Side-chain replacements in a minibinder designed against Abitram

The target is the protein Abitram from Umbelopsis, or possibly one domain of it.

Target sequence: MDQLLDKEVLSKSAAVEELYDLDHWAKETAHWNQGIDIFLSRYFTIHYEPASHVYIRQPPNKLCILGLSKEHAAVKSTGNISCKFFYESKTKGQKVKPNTVICEVTVDDQTYPILATVYGEVAEVNPRLLEDPNLIRTHALDEGFLAIIRPKEEDSSKQLKGLVDQNEYDAIINQK

Starting binder sequence: SEIEELKEMLDDLQKDVDSLDSGNVDYSVEVMITFKQFKAAQLFLKLFKKNPTKEVLNLGKRLIFIIKKFEKKQ

Structure prediction before any mutation:
């Protein structure tokens, strides 16, 4: 504590000046004010299957976080939404192919089968969807993700073959 | 209050980031950290724009610290 008191005198003066330094705050928070996609891009990459509107986010450890883009019919809907998973969290050997149905999202009487889209193993399903399936629609690109797939291939160019990046996806959906 | 809400978000984030040291954490918890950081950042920006008191700015510093600590663990 004595060492802290000496530091406290000097750091209080510097800390007060830095705390109210508007240029400092502008630099530190520059990406915070540009939307969730910019904020998340510091950590995640994102790729899309443009026909089914399924996305895959990858953090540095290359897990495949699977969800629905805003263009998916279930996300655009306004009816009662629910989700049924065919896989369980913390269960080994749940291998999938791109065309494997991992869950069904239902809005009223319309059911949308959701494909794994990539090779791998289902590691987890989003536990928050058991309590609040509306997250699929209201937070599609973040908290409303569907599942986490352990990749077959750590090389993203091979693992995500056939998927398009954000710029390509935007170009495809804006052409129609 | 929104200040108390931000404090609770930061406490929750700190708990999640610290839990990564145990090595037995669900993937969904780790993924949610970044989403929670964004929510806290938006609430901070709201408070900062409204009235950047010393208390609000110190919460902002705490959030920056948590974000950088998480990035170091990655």
């Amino acid at each position: 504590m004595d060492q802290l008191l000496d530091k406290e005198v000097l750091s209080k003066s510097a800390a007060v000046e830095e705390l109210y330094d508007l240029d400092h705050w502008a630099k530190e928070t520059a990406h915070w004010n540009q939307g969730i996609d910019i904020f998340l891009s510091r950590y995640f990459t994102i790729h899309y299957e443009p026909a089914s509107h399924v996305y895959i986010r990858q953090p540095p450890n290359k897990l495949c976080i699977l969800g629905l883009s805003k263009e998916h019919a279930a996300v655009k809907s306004t009816g009662n939404i629910s989700c049924k998973f065919f896989y369980e969290s913390k269960t080994k050997g749940q291998k999938v192919k791109p065309n494997t149905v991992i869950c069904e999202v239902t809005v009223d009487d319309q059911t949308y089968p959701i494909l794994a889209t990539v090779y791998g193993e289902v590691a987890e399903v989003n536990p928050r969807l058991l309590e609040d399936p509306n997250l699929i629609r209201t937070h599609a690109l973040d908290e409303g993700f569907l599942a986490i797939i352990r990749p077959k291939e750590e090389d993203s160019s091979k693992q995500l073959k056939g998927l398009v990046d954000q710029n390509e996806y935007d170009a495809i959906i804006n052409q129609k | 209050s929104e200040i108390e809400e931000l404090k609770e978000m930061l406490d929750d984030l700190q708990k999640d980031v610290d839990s990564l040291d145990s090595g037995n954490v669900d993937y969904s918890v780790e993924v949610m950290i970044t989403f929670k950081q964004f929510k806290a950042a938006q609430l901070f920006l709201k408070l900062f724009k409204k009235n950047p008191t010393k208390e609000v700015l110190n919460l902002g510093k705490r959030l920056i610290f948590i974000i950088k600590k998480f990035e170091k663990k990655q």

Every structure and binding outcome described here is predicted by computation, and none has been measured.

The first design changes binder Lys39 to Gln, in helix 2, where the lysine forms a salt bridge with target Glu143. By the model, it is less likely to bind than the starting design, which remains the incumbent (the best design so far). Gln39 still reaches target Glu143, but through a neutral hydrogen bond, and binder Lys54 and Phe70 lose contacts elsewhere. The acidic side chain probably favors a charged partner over a merely polar one.

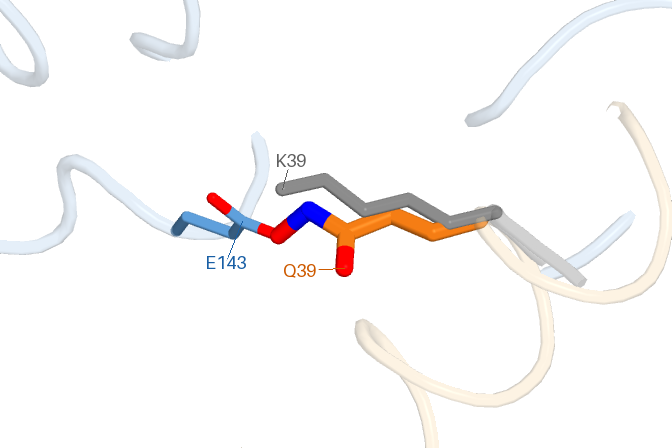
Binder Lys39 to Gln beside target Glu143, with the old side chain in gray, the new one in orange and the target in blue. The close-ups each come from a single predicted structure, whose polar contacts are dashed; only those that persist from model to model count as bonds in the text.

The second design changes Val31 to Gly in binder helix 2, at a side chain that rests against target Ile65. A much weaker binder is expected. Gly31 only grazes target Phe44, while binder Asp26 loses its salt bridge to target Lys90, and binder Tyr27 and Ser28 lose backbone hydrogen bonds to target Glu124. Glycine offers no side chain for packing and makes a helix more flexible, which may loosen this whole segment.

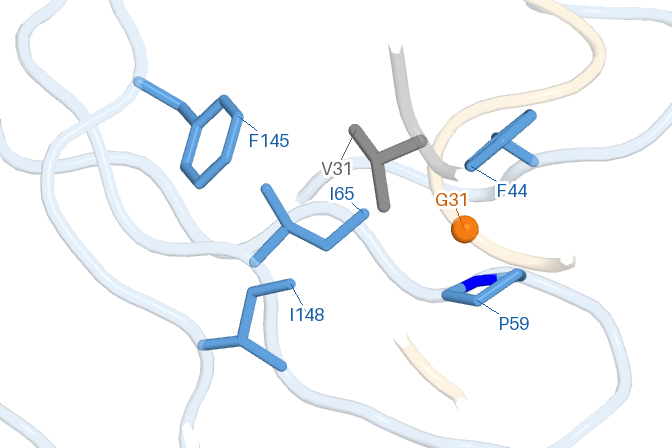
Binder Val31 to Gly among target Phe44, Ile65, Phe145 and Ile148.

The third design combines Tyr27 to Phe with Phe35 to Tyr, both in helix 2. Binder Tyr27 lies against target Leu63, Ala123, Glu124 and Ile148, with a backbone hydrogen bond to Glu124, and binder Phe35 touches target Leu40, Asp142, Glu143 and Phe145. The model finds this design far less likely to bind. It cannot be placed reliably on the target, so there are no new contacts to interpret. The hydroxyl removed at position 27, the one added at position 35, or both could be responsible.

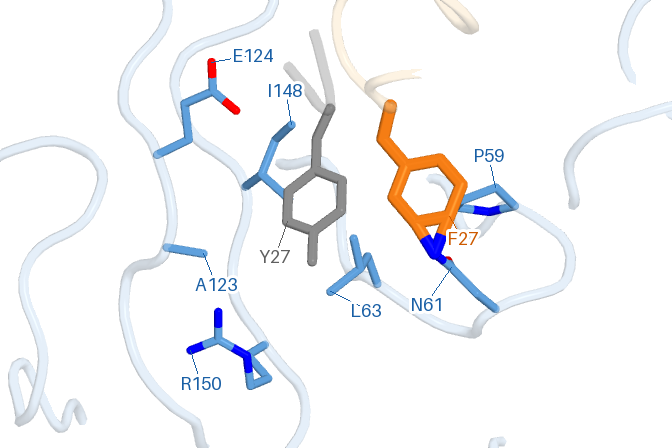
Binder Tyr27 to Phe with target Leu63, Ala123, Glu124 and Ile148.

In binder helix 3, the fourth design changes Leu57 to Phe. The leucine sits against target Leu19, Tyr20 and Trp25. The design is about as likely to bind as the incumbent, by the model, and the replacement is not kept. Phe57 retains target Tyr20 and Trp25 and exchanges Leu19 for Leu10 and Val16, while binder Lys54 loses a backbone hydrogen bond to target Tyr20. This hydrophobic patch seems to accommodate the ring without any net gain.

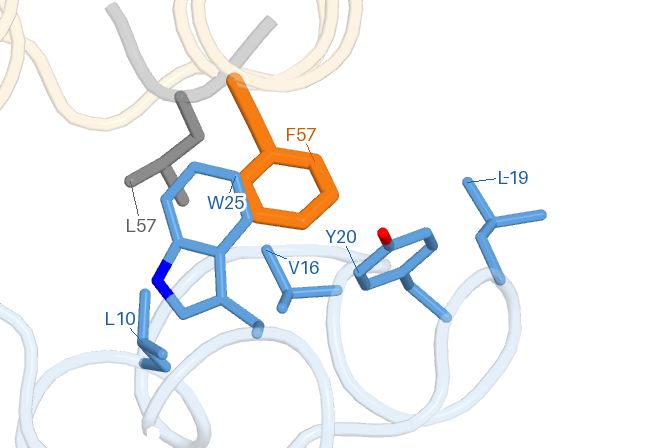
Binder Leu57 to Phe among target Leu10, Val16, Leu19, Tyr20 and Trp25.

The fifth design changes Glu30 to Ala, at a position in binder helix 2 that only brushes target Asn61. It is expected to be a weaker binder. Ala30 makes marginal contact with target Phe44, and the hydrogen bonds from binder Tyr27 and Ser28 to target Glu124 disappear. The glutamate's own contacts do not explain the result, although it may help position the start of the helix.

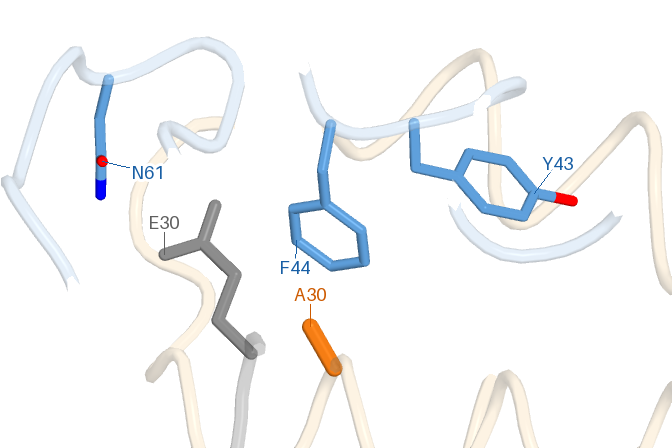
Binder Glu30 to Ala near target Tyr43, Phe44 and Asn61.

The sixth design pairs Phe35 to Met with Ala41 to Phe. Binder Phe35 occupies the patch around target Leu40 and Phe145, and binder Ala41, farther along helix 2, touches target Trp32. By the model, binding becomes far less likely, and no dependable arrangement of the complex emerges. Losing a rigid ring at position 35 and crowding the tryptophan from position 41 are both plausible causes, and they cannot be separated here.

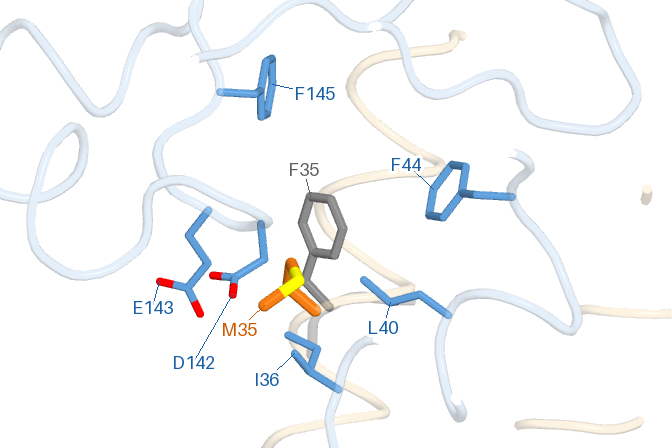
Binder Phe35 to Met, laid onto the incumbent's pose, with target Leu40, Asp142, Glu143 and Phe145.

The seventh design changes Phe38 to Leu in binder helix 2, where the ring covers target Gly35, Ile36 and Phe39. The expected result is a much weaker binder. Leu38 keeps target Ile36 and Phe39 but no longer reaches Gly35, and binder Gln42 loses its hydrogen bond to the backbone of target Trp32. A glycine leaves the target's backbone exposed, and a broad, flat ring probably covers that surface better than a shorter, branched side chain.

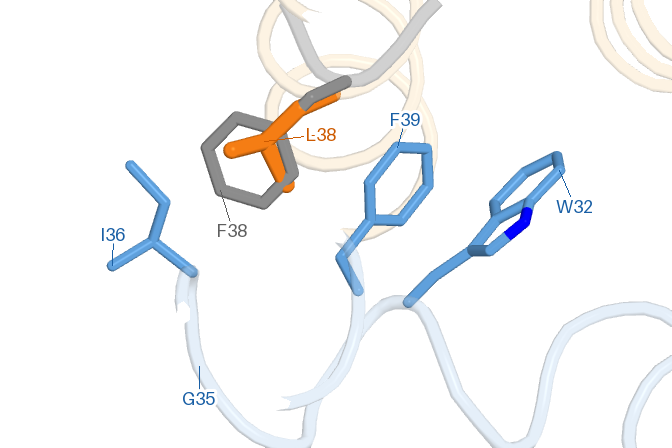
Binder Phe38 to Leu with target Trp32, Gly35, Ile36 and Phe39.

The eighth design changes binder Leu57 to Ala, at the contact with target Leu19, Tyr20 and Trp25. This variant is far less likely to bind, by the model, and its position on the target is uncertain. Since phenylalanine is tolerated here, the likely requirement is enough hydrophobic bulk to reach the patch, which a methyl group cannot supply.

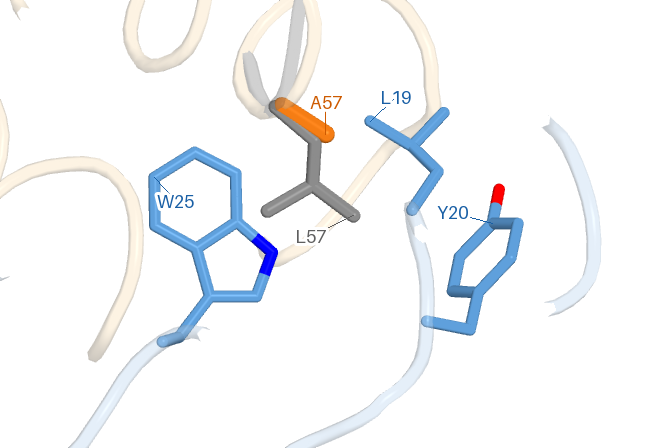
Binder Leu57 to Ala, superimposed on the incumbent's pose, with target Leu19, Tyr20 and Trp25.

The ninth design changes Phe70 to Met late in binder helix 3, where the ring leans on target Tyr43. It is expected to bind more weakly, so the starting design is still the incumbent. Met70 has no persistent contact with the target, suggesting that a flexible chain does not reproduce the packing of one aromatic ring against another.

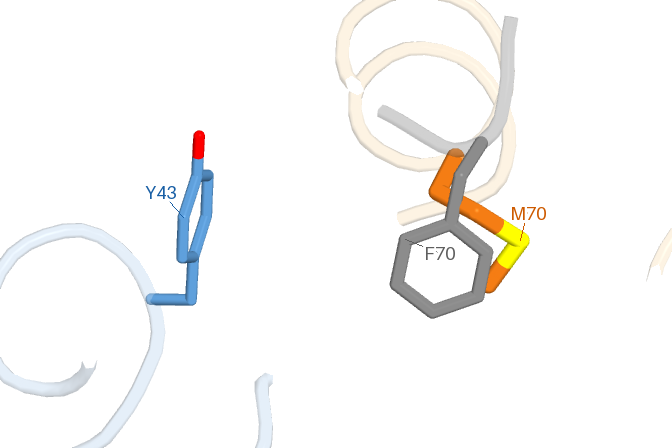
Binder Phe70 to Met beside target Tyr43.

The tenth design changes binder Phe38 to Tyr, at the ring that lies over target Gly35, Ile36 and Phe39. By the model, it is more likely to bind, and it becomes the incumbent. Tyr38 preserves that packing and adds a hydrogen bond to the backbone of target Ile36. The gain probably comes from keeping the aromatic surface that leucine lacks while placing a hydroxyl within reach of a backbone partner.

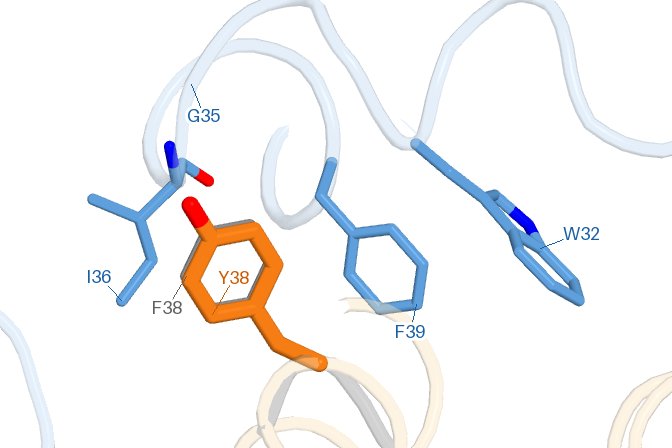
Binder Phe38 to Tyr with target Trp32, Gly35, Ile36 and Phe39.

With Tyr38 carried forward, the eleventh design adds Met32 to Tyr and Leu57 to Trp. Binder Met32, in helix 2, touches target Arg128 and Glu143, and binder Leu57 meets target Leu19, Tyr20 and Trp25. The combination is expected to be a much weaker binder and is set aside. Tyr32 hydrogen-bonds to target Glu124 and lies against Phe145. Trp57 keeps only target Trp25, and binder Lys54 and Lys61 lose contact with target Leu19. Tryptophan may be too large for a site that accepts leucine and phenylalanine, but Tyr32 could also contribute.

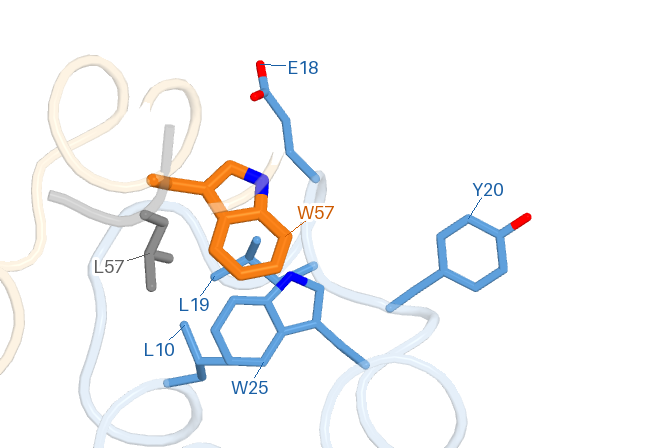
Binder Leu57 to Trp near target Leu19, Tyr20 and Trp25.

The twelfth design changes binder Ala41 to Gln, where the methyl group touches target Trp32. Predicted binding is neither clearly stronger nor weaker, and the incumbent stands. Gln41 contacts target Phe39 as well as Trp32, while binder Met32 separates from target Glu143 and binder Phe35 from target Phe44. The gains and losses may roughly cancel.

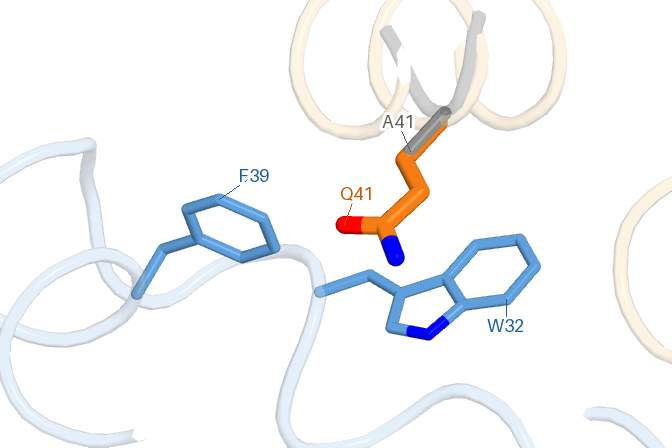
Binder Ala41 to Gln with target Trp32 and Phe39.

The thirteenth design combines Thr34 to Pro with Ala41 to Gln. Binder Thr34, in helix 2, sits among target Phe39, Leu40, Tyr43 and Phe44, and binder Ala41 meets target Trp32. A stronger binder is expected, and both replacements pass into the new incumbent. Pro34 keeps the aromatic neighbors but not target Leu40, and Gln41 rests on target Trp32. Nearby packing shifts: binder Val31 gains target Ile148, binder Met32 trades target Arg128 for Asp142 and Phe145, and binder Phe35 leaves target Glu143 and Phe145. Because Gln41 alone changes little, the gain probably depends on Pro34, by itself or together with Gln41. Proline usually disturbs a helix, but here its nonpolar ring and constrained backbone may suit the aromatic cluster.

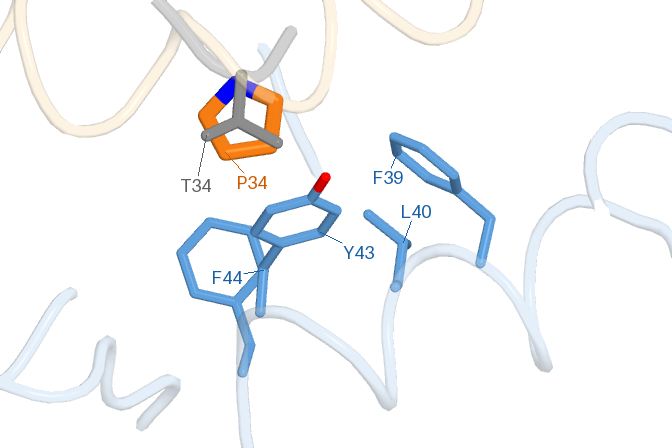
Binder Thr34 to Pro among target Phe39, Leu40, Tyr43 and Phe44.

The fourteenth design changes Asp26 to Ser and Ile64 to Lys. Binder Asp26, in a loop, forms a salt bridge with target Lys90 but lies near the like charge of target Glu124. Binder Ile64, in helix 3, touches target Trp25, Glu28 and Trp32. By the model, the likelihood of binding is about the same, and neither replacement is retained. Ser26 barely reaches target Glu124, whereas Lys64 keeps the isoleucine's partners and adds a salt bridge to target Glu28. The lysine's aliphatic stem appears to stand in for isoleucine, and the new ion pair may offset the lost one.

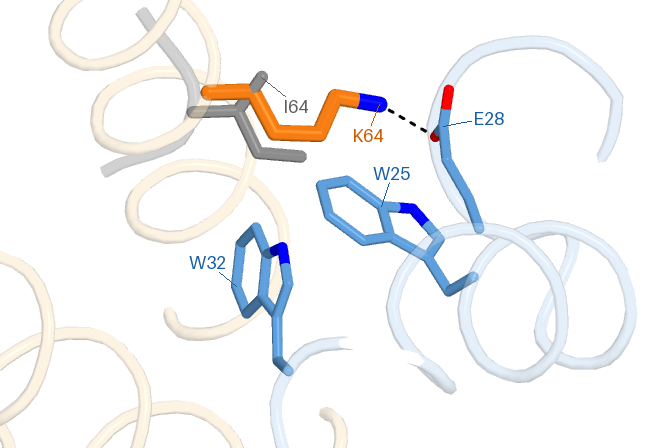
Binder Ile64 to Lys with target Trp25, Glu28 and Trp32.

The fifteenth design pairs Phe35 to Asp with Gly60 to Trp. In the incumbent, binder Phe35 contacts target Leu40, Phe44, Arg57 and Asp142, and binder Gly60, in helix 3, just skims target Trp25. The model makes this design far less likely to bind. Asp35 forms a salt bridge with target Arg57 but presses against the like charge of Asp142. Trp60 lies across target Trp25, Thr29 and Trp32, while binder Phe48 loses target Trp25. Exchanging a packed ring for a carboxylate beside another acid is a plausible cause, although the bulky tryptophan may share responsibility.

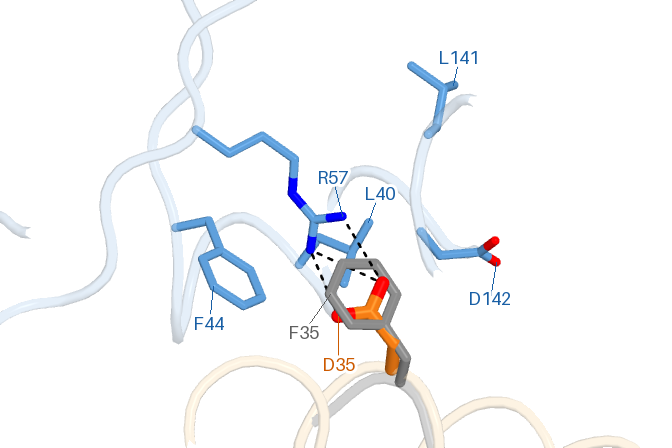
Binder Phe35 to Asp among target Leu40, Phe44, Arg57 and Asp142.

The sixteenth design combines Gly60 to Phe with Gln74 to Ile. Both binder residues make only glancing contact, Gly60 with target Trp25 and the C-terminal Gln74 with target Pro60. It is expected to bind about as strongly as the incumbent, which stays in place. Phe60 meets target Trp25, Thr29 and Trp32, and Ile74 reaches target Tyr43, but binder Phe44 and Ile64 lose target Trp25. The new ring may simply take over surface that its neighbors already cover.

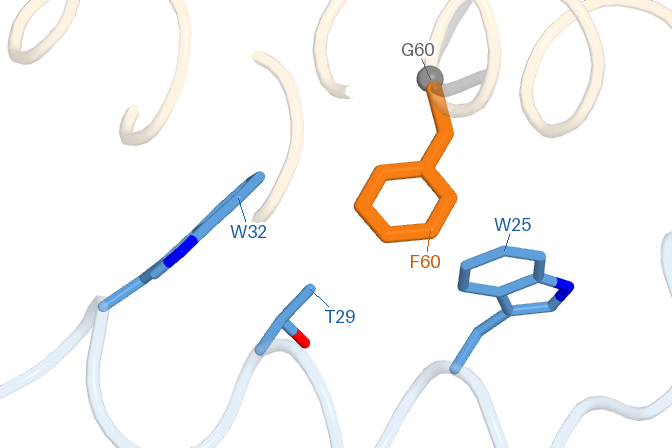
Binder Gly60 to Phe with target Trp25, Thr29 and Trp32.

The best design overall is the thirteenth, which carries Thr34 to Pro, Phe38 to Tyr and Ala41 to Gln. By the model, it is far more likely to bind than the starting design, and its interface is predicted with confidence.

Final binder sequence: SEIEELKEMLDDLQKDVDSLDSGNVDYSVEVMIPFKQYKAQQLFLKLFKKNPTKEVLNLGKRLIFIIKKFEKKQ

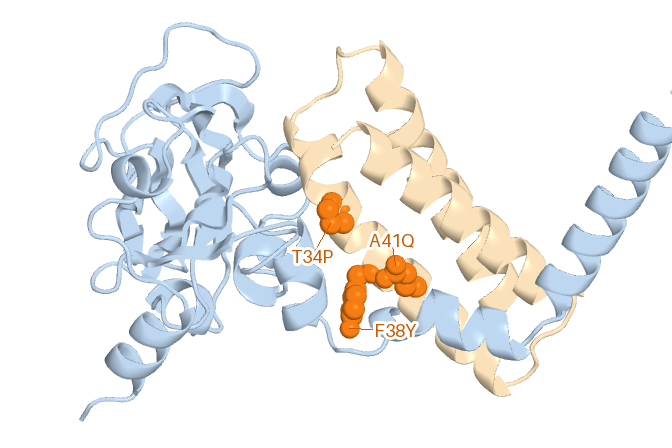
The whole final complex, with the target in pale blue, the binder in pale orange, and binder Pro34, Tyr38 and Gln41 as orange spheres.

The predictions favor a binder that lays helices 2 and 3 across the target's aromatic and aliphatic surface. In helix 2, they favor an aromatic ring at position 38, preferably a tyrosine that covers target Gly35 and bonds to the backbone of Ile36. They also favor binder Pro34, tested only alongside Gln41, against target Phe39, Tyr43 and Phe44, a hydrophobic side chain at position 31 against target Ile65, and a positive charge at position 39 opposite target Glu143. Binder Glu30 is worth keeping despite its slight contact. So are binder Tyr27 and Phe35, although that evidence comes only from paired replacements.

In helix 3, the predictions favor leucine or phenylalanine at position 57, against target Tyr20 and Trp25, and an aromatic ring at position 70, against target Tyr43. They disfavor trimming binder positions 31 and 57, removing the rings at 38 and 70, and neutralizing Lys39. Less certainly, they disfavor an acid at position 35 or tryptophan at 57. Added bulk at positions 60 and 74 brings no predicted benefit in the combinations tried, which suggests that new contacts help mainly when the existing packing survives.